User: The target is UPF0250 protein MCA0107 from Methylococcus.

Target sequence: MSLDALLEFPCEFPIKVFGPAEGDFAASVEAAVRLAAPELEELGVAVRASGGGRFVAVTVTFIASSQAQIEAIYQRIGTLPGVLMVL

Starting nanobody, numbered sequentially along the chain: QVQLQESGGGLVQAGGSLRLTCALSERISSRYILGWFRQPPGKEREFVASLTVFADLTHYTDSVKGRFTISRDNAENTLYLQMNSLKTEDTAVYYCAASDTADISDLTDFDYWGQGTQVTVSS

Predicted starting complex, target first:
């Protein structure tokens, strides 16, 4: 059974993004999520240092309404400059 | 438990190309992330490229953008790294890695690693 078959909506969904520690990367991630899913009511954002401080891990957590919504969020985040990994 | 085995490394002239292959022992779920890392001589292991399975997204460290391409063949359980326009700075042991995304707290916190394959780029 694939992970995709286990998602039942609405559900709480976390996405973790690794990117540059400099600039406003966390703000860019939040903005990307809001652009991809303007209908979201709540968005949790947590930021943590990574790679000895050279990078940050930004975790966004939201209540997902569909797989299409999740995919749109991933795609928008994936276009941000300096992204190393999207989980 | 996923086992990974790299192949395709070797000696190549600067400006040349090489394709690395990573065989995975079993099919992985969409919750996984796949990656290539490298360890240059005398340096720590560093990130090269990632592929987020759920979204089919790829990302690269700045020094390889436009030259390297990560891809996979789901039917063959195989991850690739196509390396073009190779530079002497690309000389390293290359590792493939795989992990459930829930298990990753830092860039190099992958669950499963290959043994590595040596890539040597001569001028």
């Amino acid at each position: 059974m694939s992970l995709d078959a286990l998602l039942e909506f609405p559900c709480e969904f976390p996405i973790k993004v690794f990117g540059p520690a400099e600039g406003d990367f966390a703000a860019s991630v939040e903005a990307a999520v809001r652009l991809a899913a303007p209908e979201l009511e709540e968005l949790g954002v947590a930021v943590r240092a990574s790679g000895g401080g050279r990078f940050v891990a930004v975790t966004v957590t939201f209540i997902a309404s569909s797989q299409a919504q999740i995919e749109a969020i991933y795609q928008r985040i994936g276009t941000l400059p300096g992204v190393l990994m999207v989980l | 438990q996923v086992q990974l085995q790299e192949s395709g490394g070797g000696l190549v002239q600067a400006g040349g190309s090489l394709r690395l292959t990573c065989a995975l022992s079993e099919r992985i779920s969409s919750r996984y992330i796949l990656g290539w890392f490298r360890q240059p001589p005398g340096k720590e292991r560093e990130f090269v490229a990632s592929l987020t399975v759920f979204a089919d997204l790829t990302h690269y460290t700045d020094s390889v953008k436009g030259r390297f391409t990560i891809s996979r063949d789901n039917a063959e359980n195989t991850l690739y790294l196509q390396m073009n326009s190779l530079k002497t700075e690309d000389t390293a042991v290359y590792y493939c890695a795989a992990s459930d995304t829930a298990d990753i707290s830092d860039l190099t916190d992958f669950d499963y690693w290959g043994q590595g394959t040596q890539v040597t780029v001569s001028s």

Expert: All structures and outcomes here are computed predictions, and none has been confirmed by experiment.

User: What does I33V do in the binder's CDR1?

Expert: It is predicted to bind more tightly and becomes the incumbent. Valine keeps isoleucine's contacts with the target's M85 and L87, despite having one carbon fewer. The smaller side chain may fit this hydrophobic strand more comfortably, though the contacts show no clear cause.

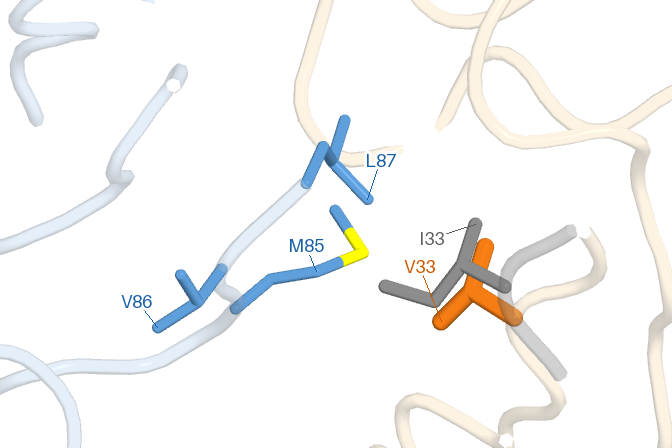
I33V beside target M85, V86 and L87, with the old side chain gray, the new one orange and target residues blue. Here and below, any dashes link polar atoms that lie close in one sampled model; a bond that most other predictions lack is treated as absent in the text.

User: And the same substitution in CDR3, I104V?

Expert: The modelled interaction gets weaker, so I104 stays. Valine retains the backbone hydrogen bond to the target's K16 and still meets F18 and L87, but no longer reaches M85. Isoleucine's extra carbon probably helps fill this hydrophobic patch.

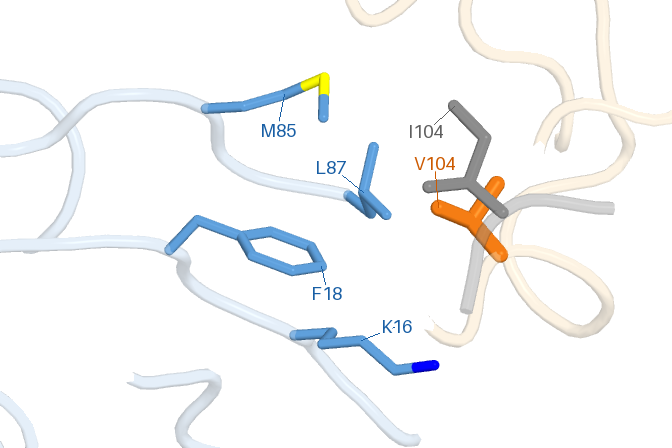
I104V with target K16, F18, M85 and L87.

User: How does its neighbor fare with S105V?

Expert: That is a large predicted loss, and the incumbent stands. Serine only grazes the target's K16 and F18, while valine makes a backbone hydrogen bond to R48, so the local contacts don't explain it. Elsewhere, binder S50 loses its hydrogen bond to the target's L84 backbone, suggesting that the change unsettles the wider fit.

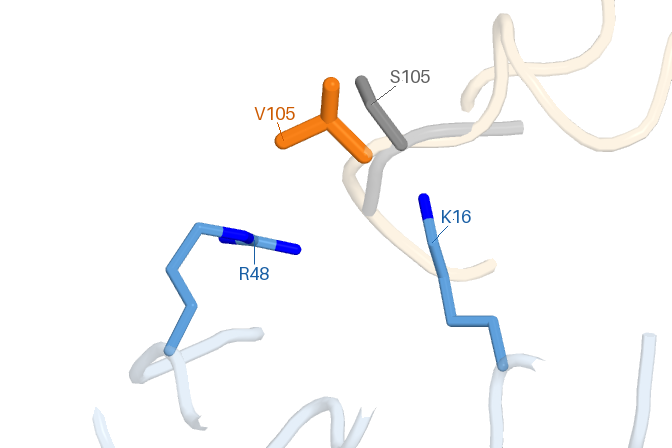
S105V with target K16 and R48.

User: What about D106T, also in CDR3?

Expert: It is predicted to bind much more weakly and is dropped. Aspartate hydrogen-bonds to the target's S50 and the backbone of G51. Threonine makes neither bond and merely brushes F18 and S50. The carboxylate appears to anchor the loop in a way a short hydroxyl side chain cannot.

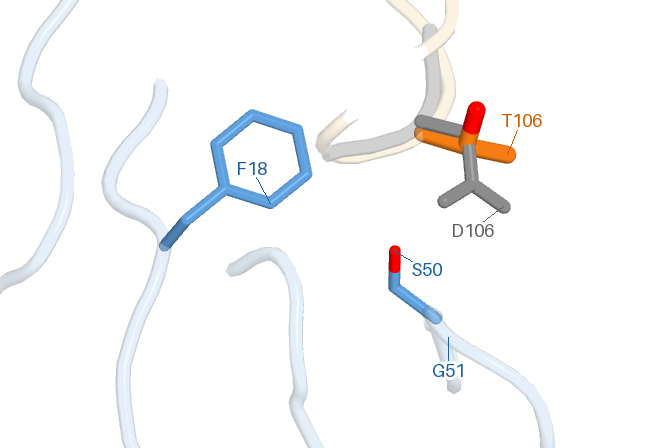
D106T with target F18, S50 and G51.

User: What happens one position along, with L107F?

Expert: The result is a predicted loss, so leucine remains. Both side chains nestle among the target's F18, F55, L84 and M85, but phenylalanine gives up a backbone hydrogen bond to target S50. The bulkier ring may push the loop out of position.

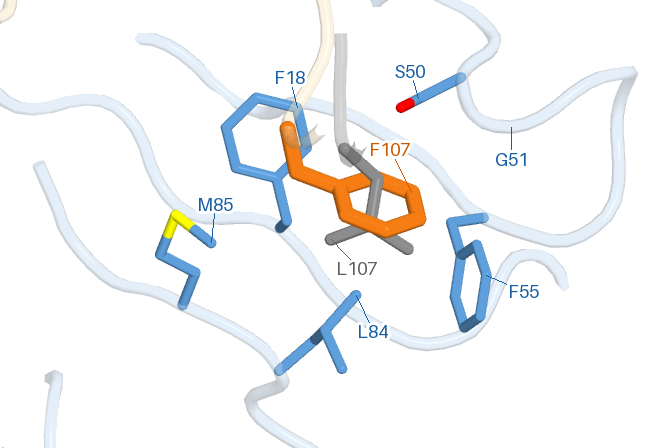
L107F with target F18, S50, G51, F55, L84 and M85.

User: What if S50A in the binder's CDR2 is paired with D106Y?

Expert: The modelled interaction gets far weaker, and neither is kept. Alanine loses serine's hydrogen bond to the target's L84 backbone and its contact with M85. Tyrosine rests against target S50 but lacks both of aspartate's hydrogen bonds, and the binder settles in a different position. Losing polar anchors on two loops is a plausible cause, though their shares can't be separated.

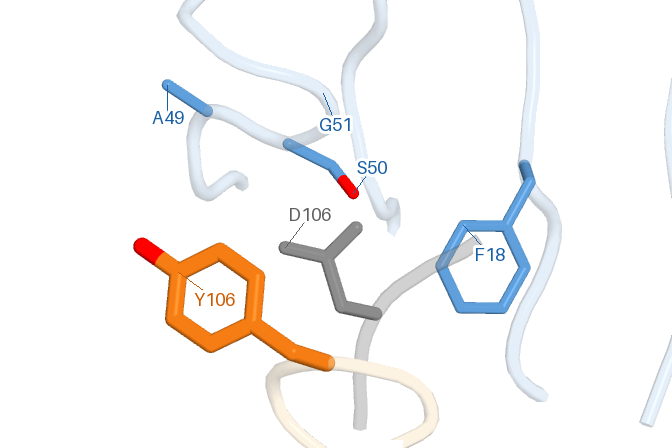
D106Y with target F18, A49, S50 and G51.

User: And S50G in the binder, on its own?

Expert: This brings a large predicted loss, leaving the incumbent in place. Glycine cannot hydrogen-bond to the target's L84 backbone as serine's hydroxyl does, and it hardly reaches M85. Binder H59 also lets go of target G78. The hydroxyl seems to help hold CDR2 against the strand.

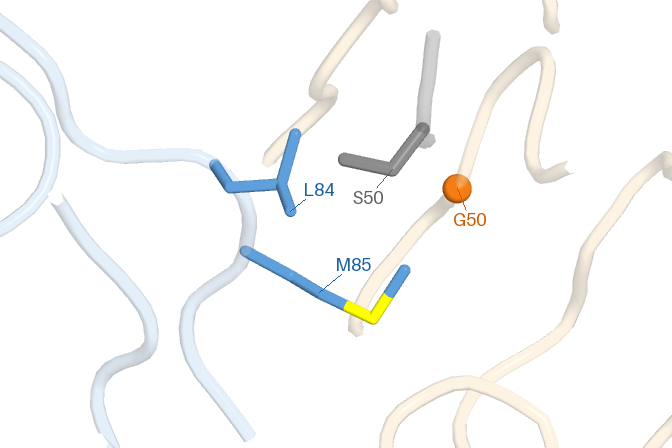
Binder S50G with target L84 and M85.

User: What comes of A102R with T108D in CDR3?

Expert: Together they give a predicted gain and form the new incumbent. Neither position touches the target consistently, before or after, although binder R31 picks up a contact with target L3. The new charges might influence the loop's shape, but the contacts don't establish that, and neither substitution can take the credit alone.

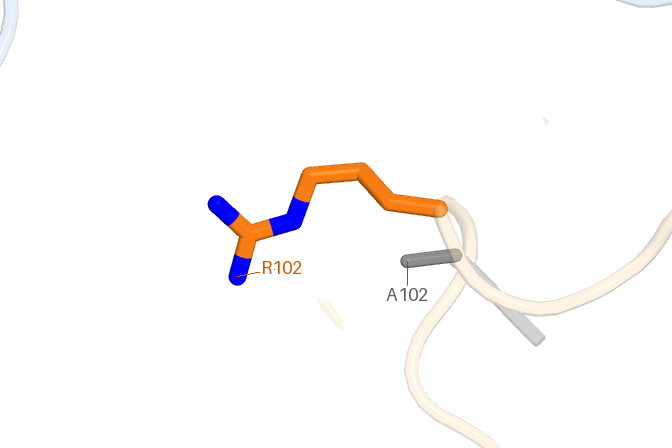
A102R, with no target residue close enough to be drawn.

User: How about F54P in CDR2?

Expert: The design is predicted to bind far more weakly, so F54 stays. Its ring lies against the target's M1, L3 and Y74, whereas proline only skims S2. The binder repositions, and its A55 loses a backbone hydrogen bond to target Q75. Removing the large hydrophobic surface probably matters, and proline may also constrain the loop.

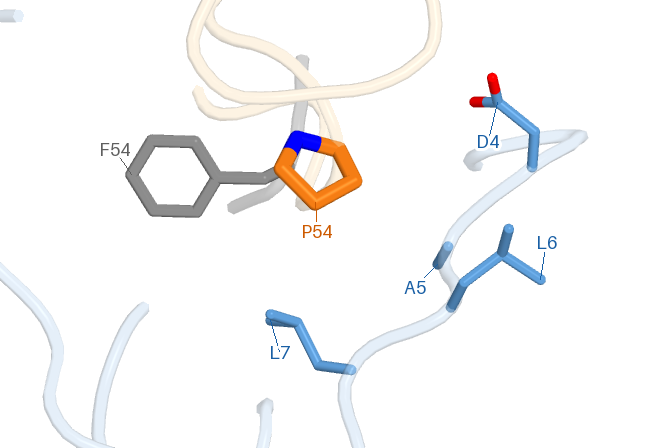
F54P, with the old binder laid onto the new pose, near target D4, A5, L6 and L7.

User: What does L57I do in the same loop?

Expert: It causes a large predicted loss and is discarded. Leucine touches the target's G78 and V86, while isoleucine meets Y74 instead. The binder sits differently, and its S50 no longer bonds to the target's L84 backbone. Since the two side chains are isomers, shape is the likely issue: isoleucine branches closer to the backbone.

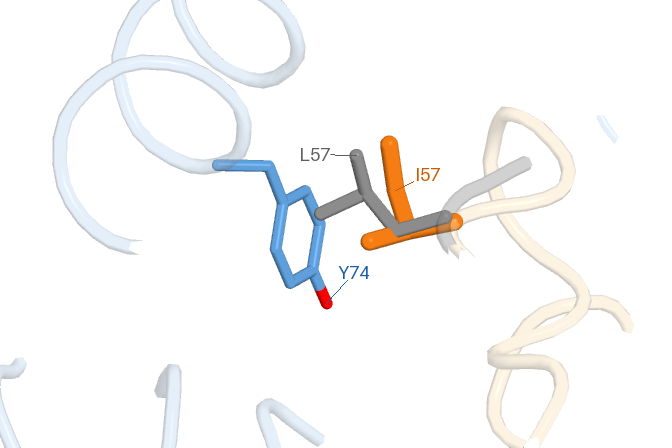
L57I, with the old binder laid onto the new pose, beside target Y74.

User: And V33S in CDR1 together with F110L in CDR3?

Expert: Predicted binding is about the same, so the incumbent is retained. Serine gives up valine's contact with the target's M85, keeps L87 and adds a hydrogen bond to the V86 backbone. Leucine touches M85 just as phenylalanine does. Gains and losses may balance, but each substitution's own effect is unknown.

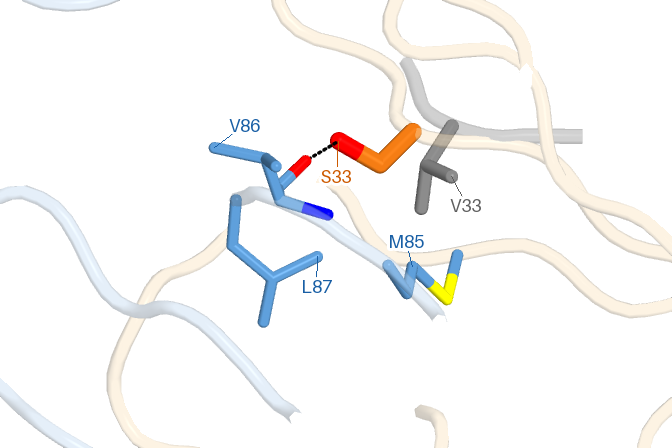
V33S with target M85, V86 and L87.

User: What if L57I is combined with S105G?

Expert: The modelled interaction becomes much weaker, and the pair is set aside. Isoleucine again leaves the target's G78 and V86, this time for Y74 and Q75. Glycine loses the backbone hydrogen bond that serine makes to target R48 in this incumbent. L57I alone already gives a large predicted loss, so this round says little about glycine.

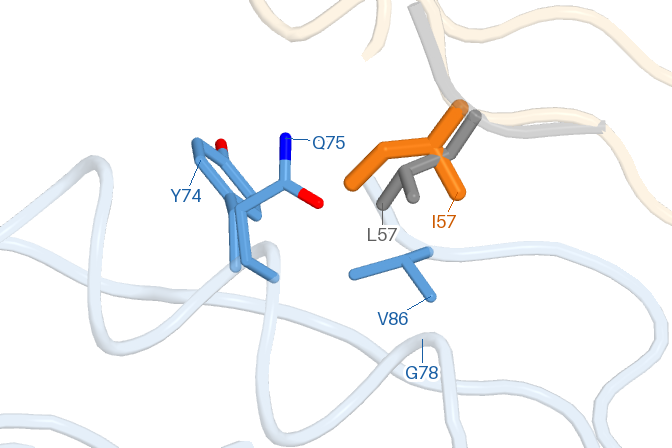
L57I with target Y74, Q75, G78 and V86.

User: How do F54T and L57K fare together?

Expert: They are predicted to bind much more weakly, and the incumbent holds. Threonine keeps only a faint touch on the target's L3, losing M1 and Y74. Lysine trades G78 and V86 for a glancing contact with Q75, and binder A55 loses its bond to that residue. Polar side chains seem poor replacements on this largely hydrophobic surface, though the loss can't be assigned to either one.

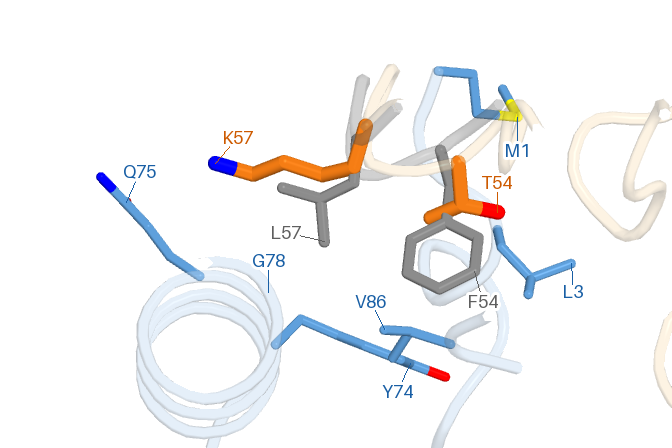
F54T and L57K with target M1, L3, Y74, Q75, G78 and V86.

User: What about H59R, further along CDR2?

Expert: That gives a predicted loss, so histidine stays. H59 hydrogen-bonds to the target's G78 backbone and lies against G78, V83 and L84. Arginine bonds to the backbones of both G78 and V83, but fits closely only against V83, and binder S50 loses its bond to L84. The compact ring's fit apparently outweighs an extra hydrogen bond.

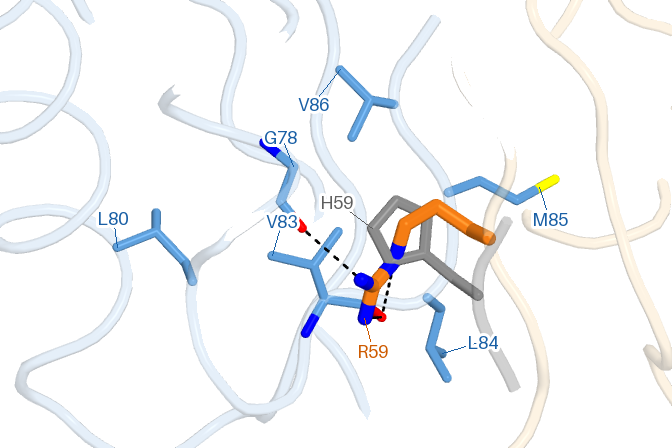
H59R with target G78, L80, V83, L84, M85 and V86.

User: What is the effect of T52N in CDR2?

Expert: The modelled interaction gets stronger, and this design takes over as incumbent. Asparagine keeps threonine's hydrogen bond to the target's V86 backbone. The new contacts arise in CDR1, where binder S29 hydrogen-bonds to target D4 and R31 leaves L3 to form a salt bridge with D4. The amide may allow a subtly different seating, but that link is an inference.

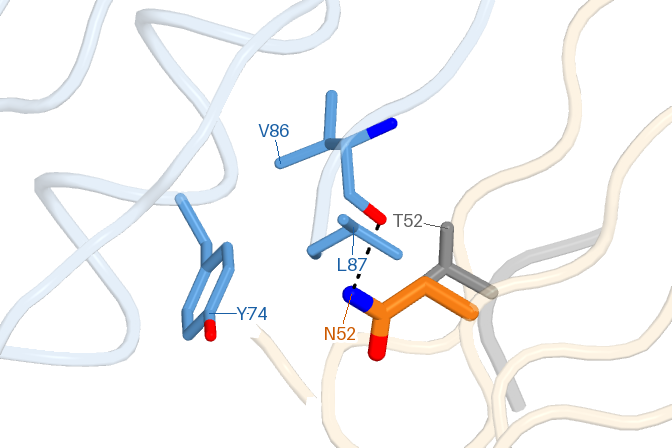
T52N with target Y74, V86 and L87.

User: And S50L in the binder?

Expert: It is predicted to bind far more weakly and is not kept. Leucine touches the target's M85 and L87 but cannot make serine's hydrogen bond to the L84 backbone, and binder R31 loses its salt bridge with target D4. Glycine, leucine and the paired alanine all lack the hydroxyl, which points to that bond as the feature worth keeping.

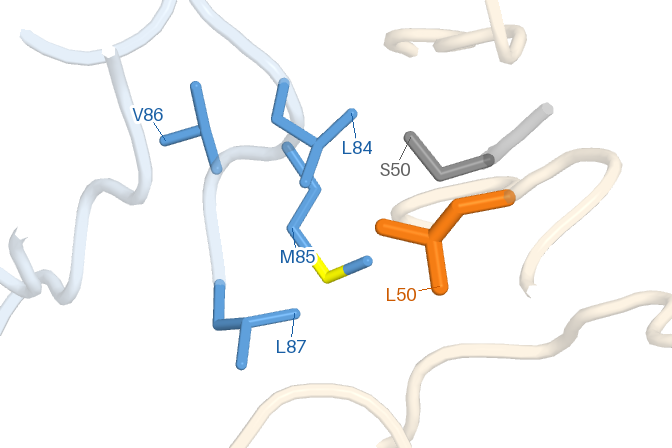
Binder S50L with target L84, M85, V86 and L87.

User: Which design is best overall?

Expert: The one carrying I33V, T52N, A102R and T108D. It is predicted to bind much more tightly than the starting nanobody, and its interface is modelled with confidence.

Final sequence: QVQLQESGGGLVQAGGSLRLTCALSERISSRYVLGWFRQPPGKEREFVASLNVFADLTHYTDSVKGRFTISRDNAENTLYLQMNSLKTEDTAVYYCAASDTRDISDLDDFDYWGQGTQVTVSS

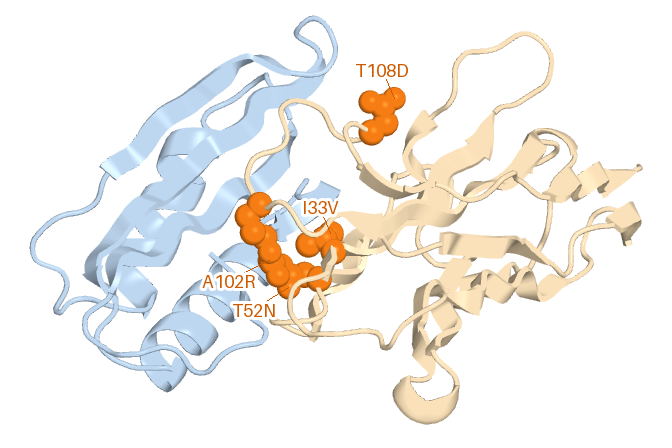
The final complex, with the target pale blue, the binder pale orange and side chains that differ from the start as orange spheres.

User: What does this target want from a binder?

Expert: The predictions favor well-fitted hydrophobic side chains surrounded by specific hydrogen bonds. The target's F18, F55, L84, M85 and L87 are covered by the binder's V33, I104 and L107, helped by F47 and F110. Binder F54 and L57 supply an aromatic ring and a leucine's shape near the target's Y74 helix, while H59 fits against G78 and V83.

For polar anchors, the predictions favor serine at binder position 50 for the target's L84 backbone, asparagine at 52 for the V86 backbone, and aspartate at 106 for target S50 and G51. In the final model, binder R31 and D103 also form salt bridges with target D4 and K16, respectively.

They argue against removing the hydrogen-bonding groups at binder positions 50 and 106, losing the ring at 54, placing isoleucine at 57 or arginine at 59, shortening I104, enlarging L107, or putting valine at 105.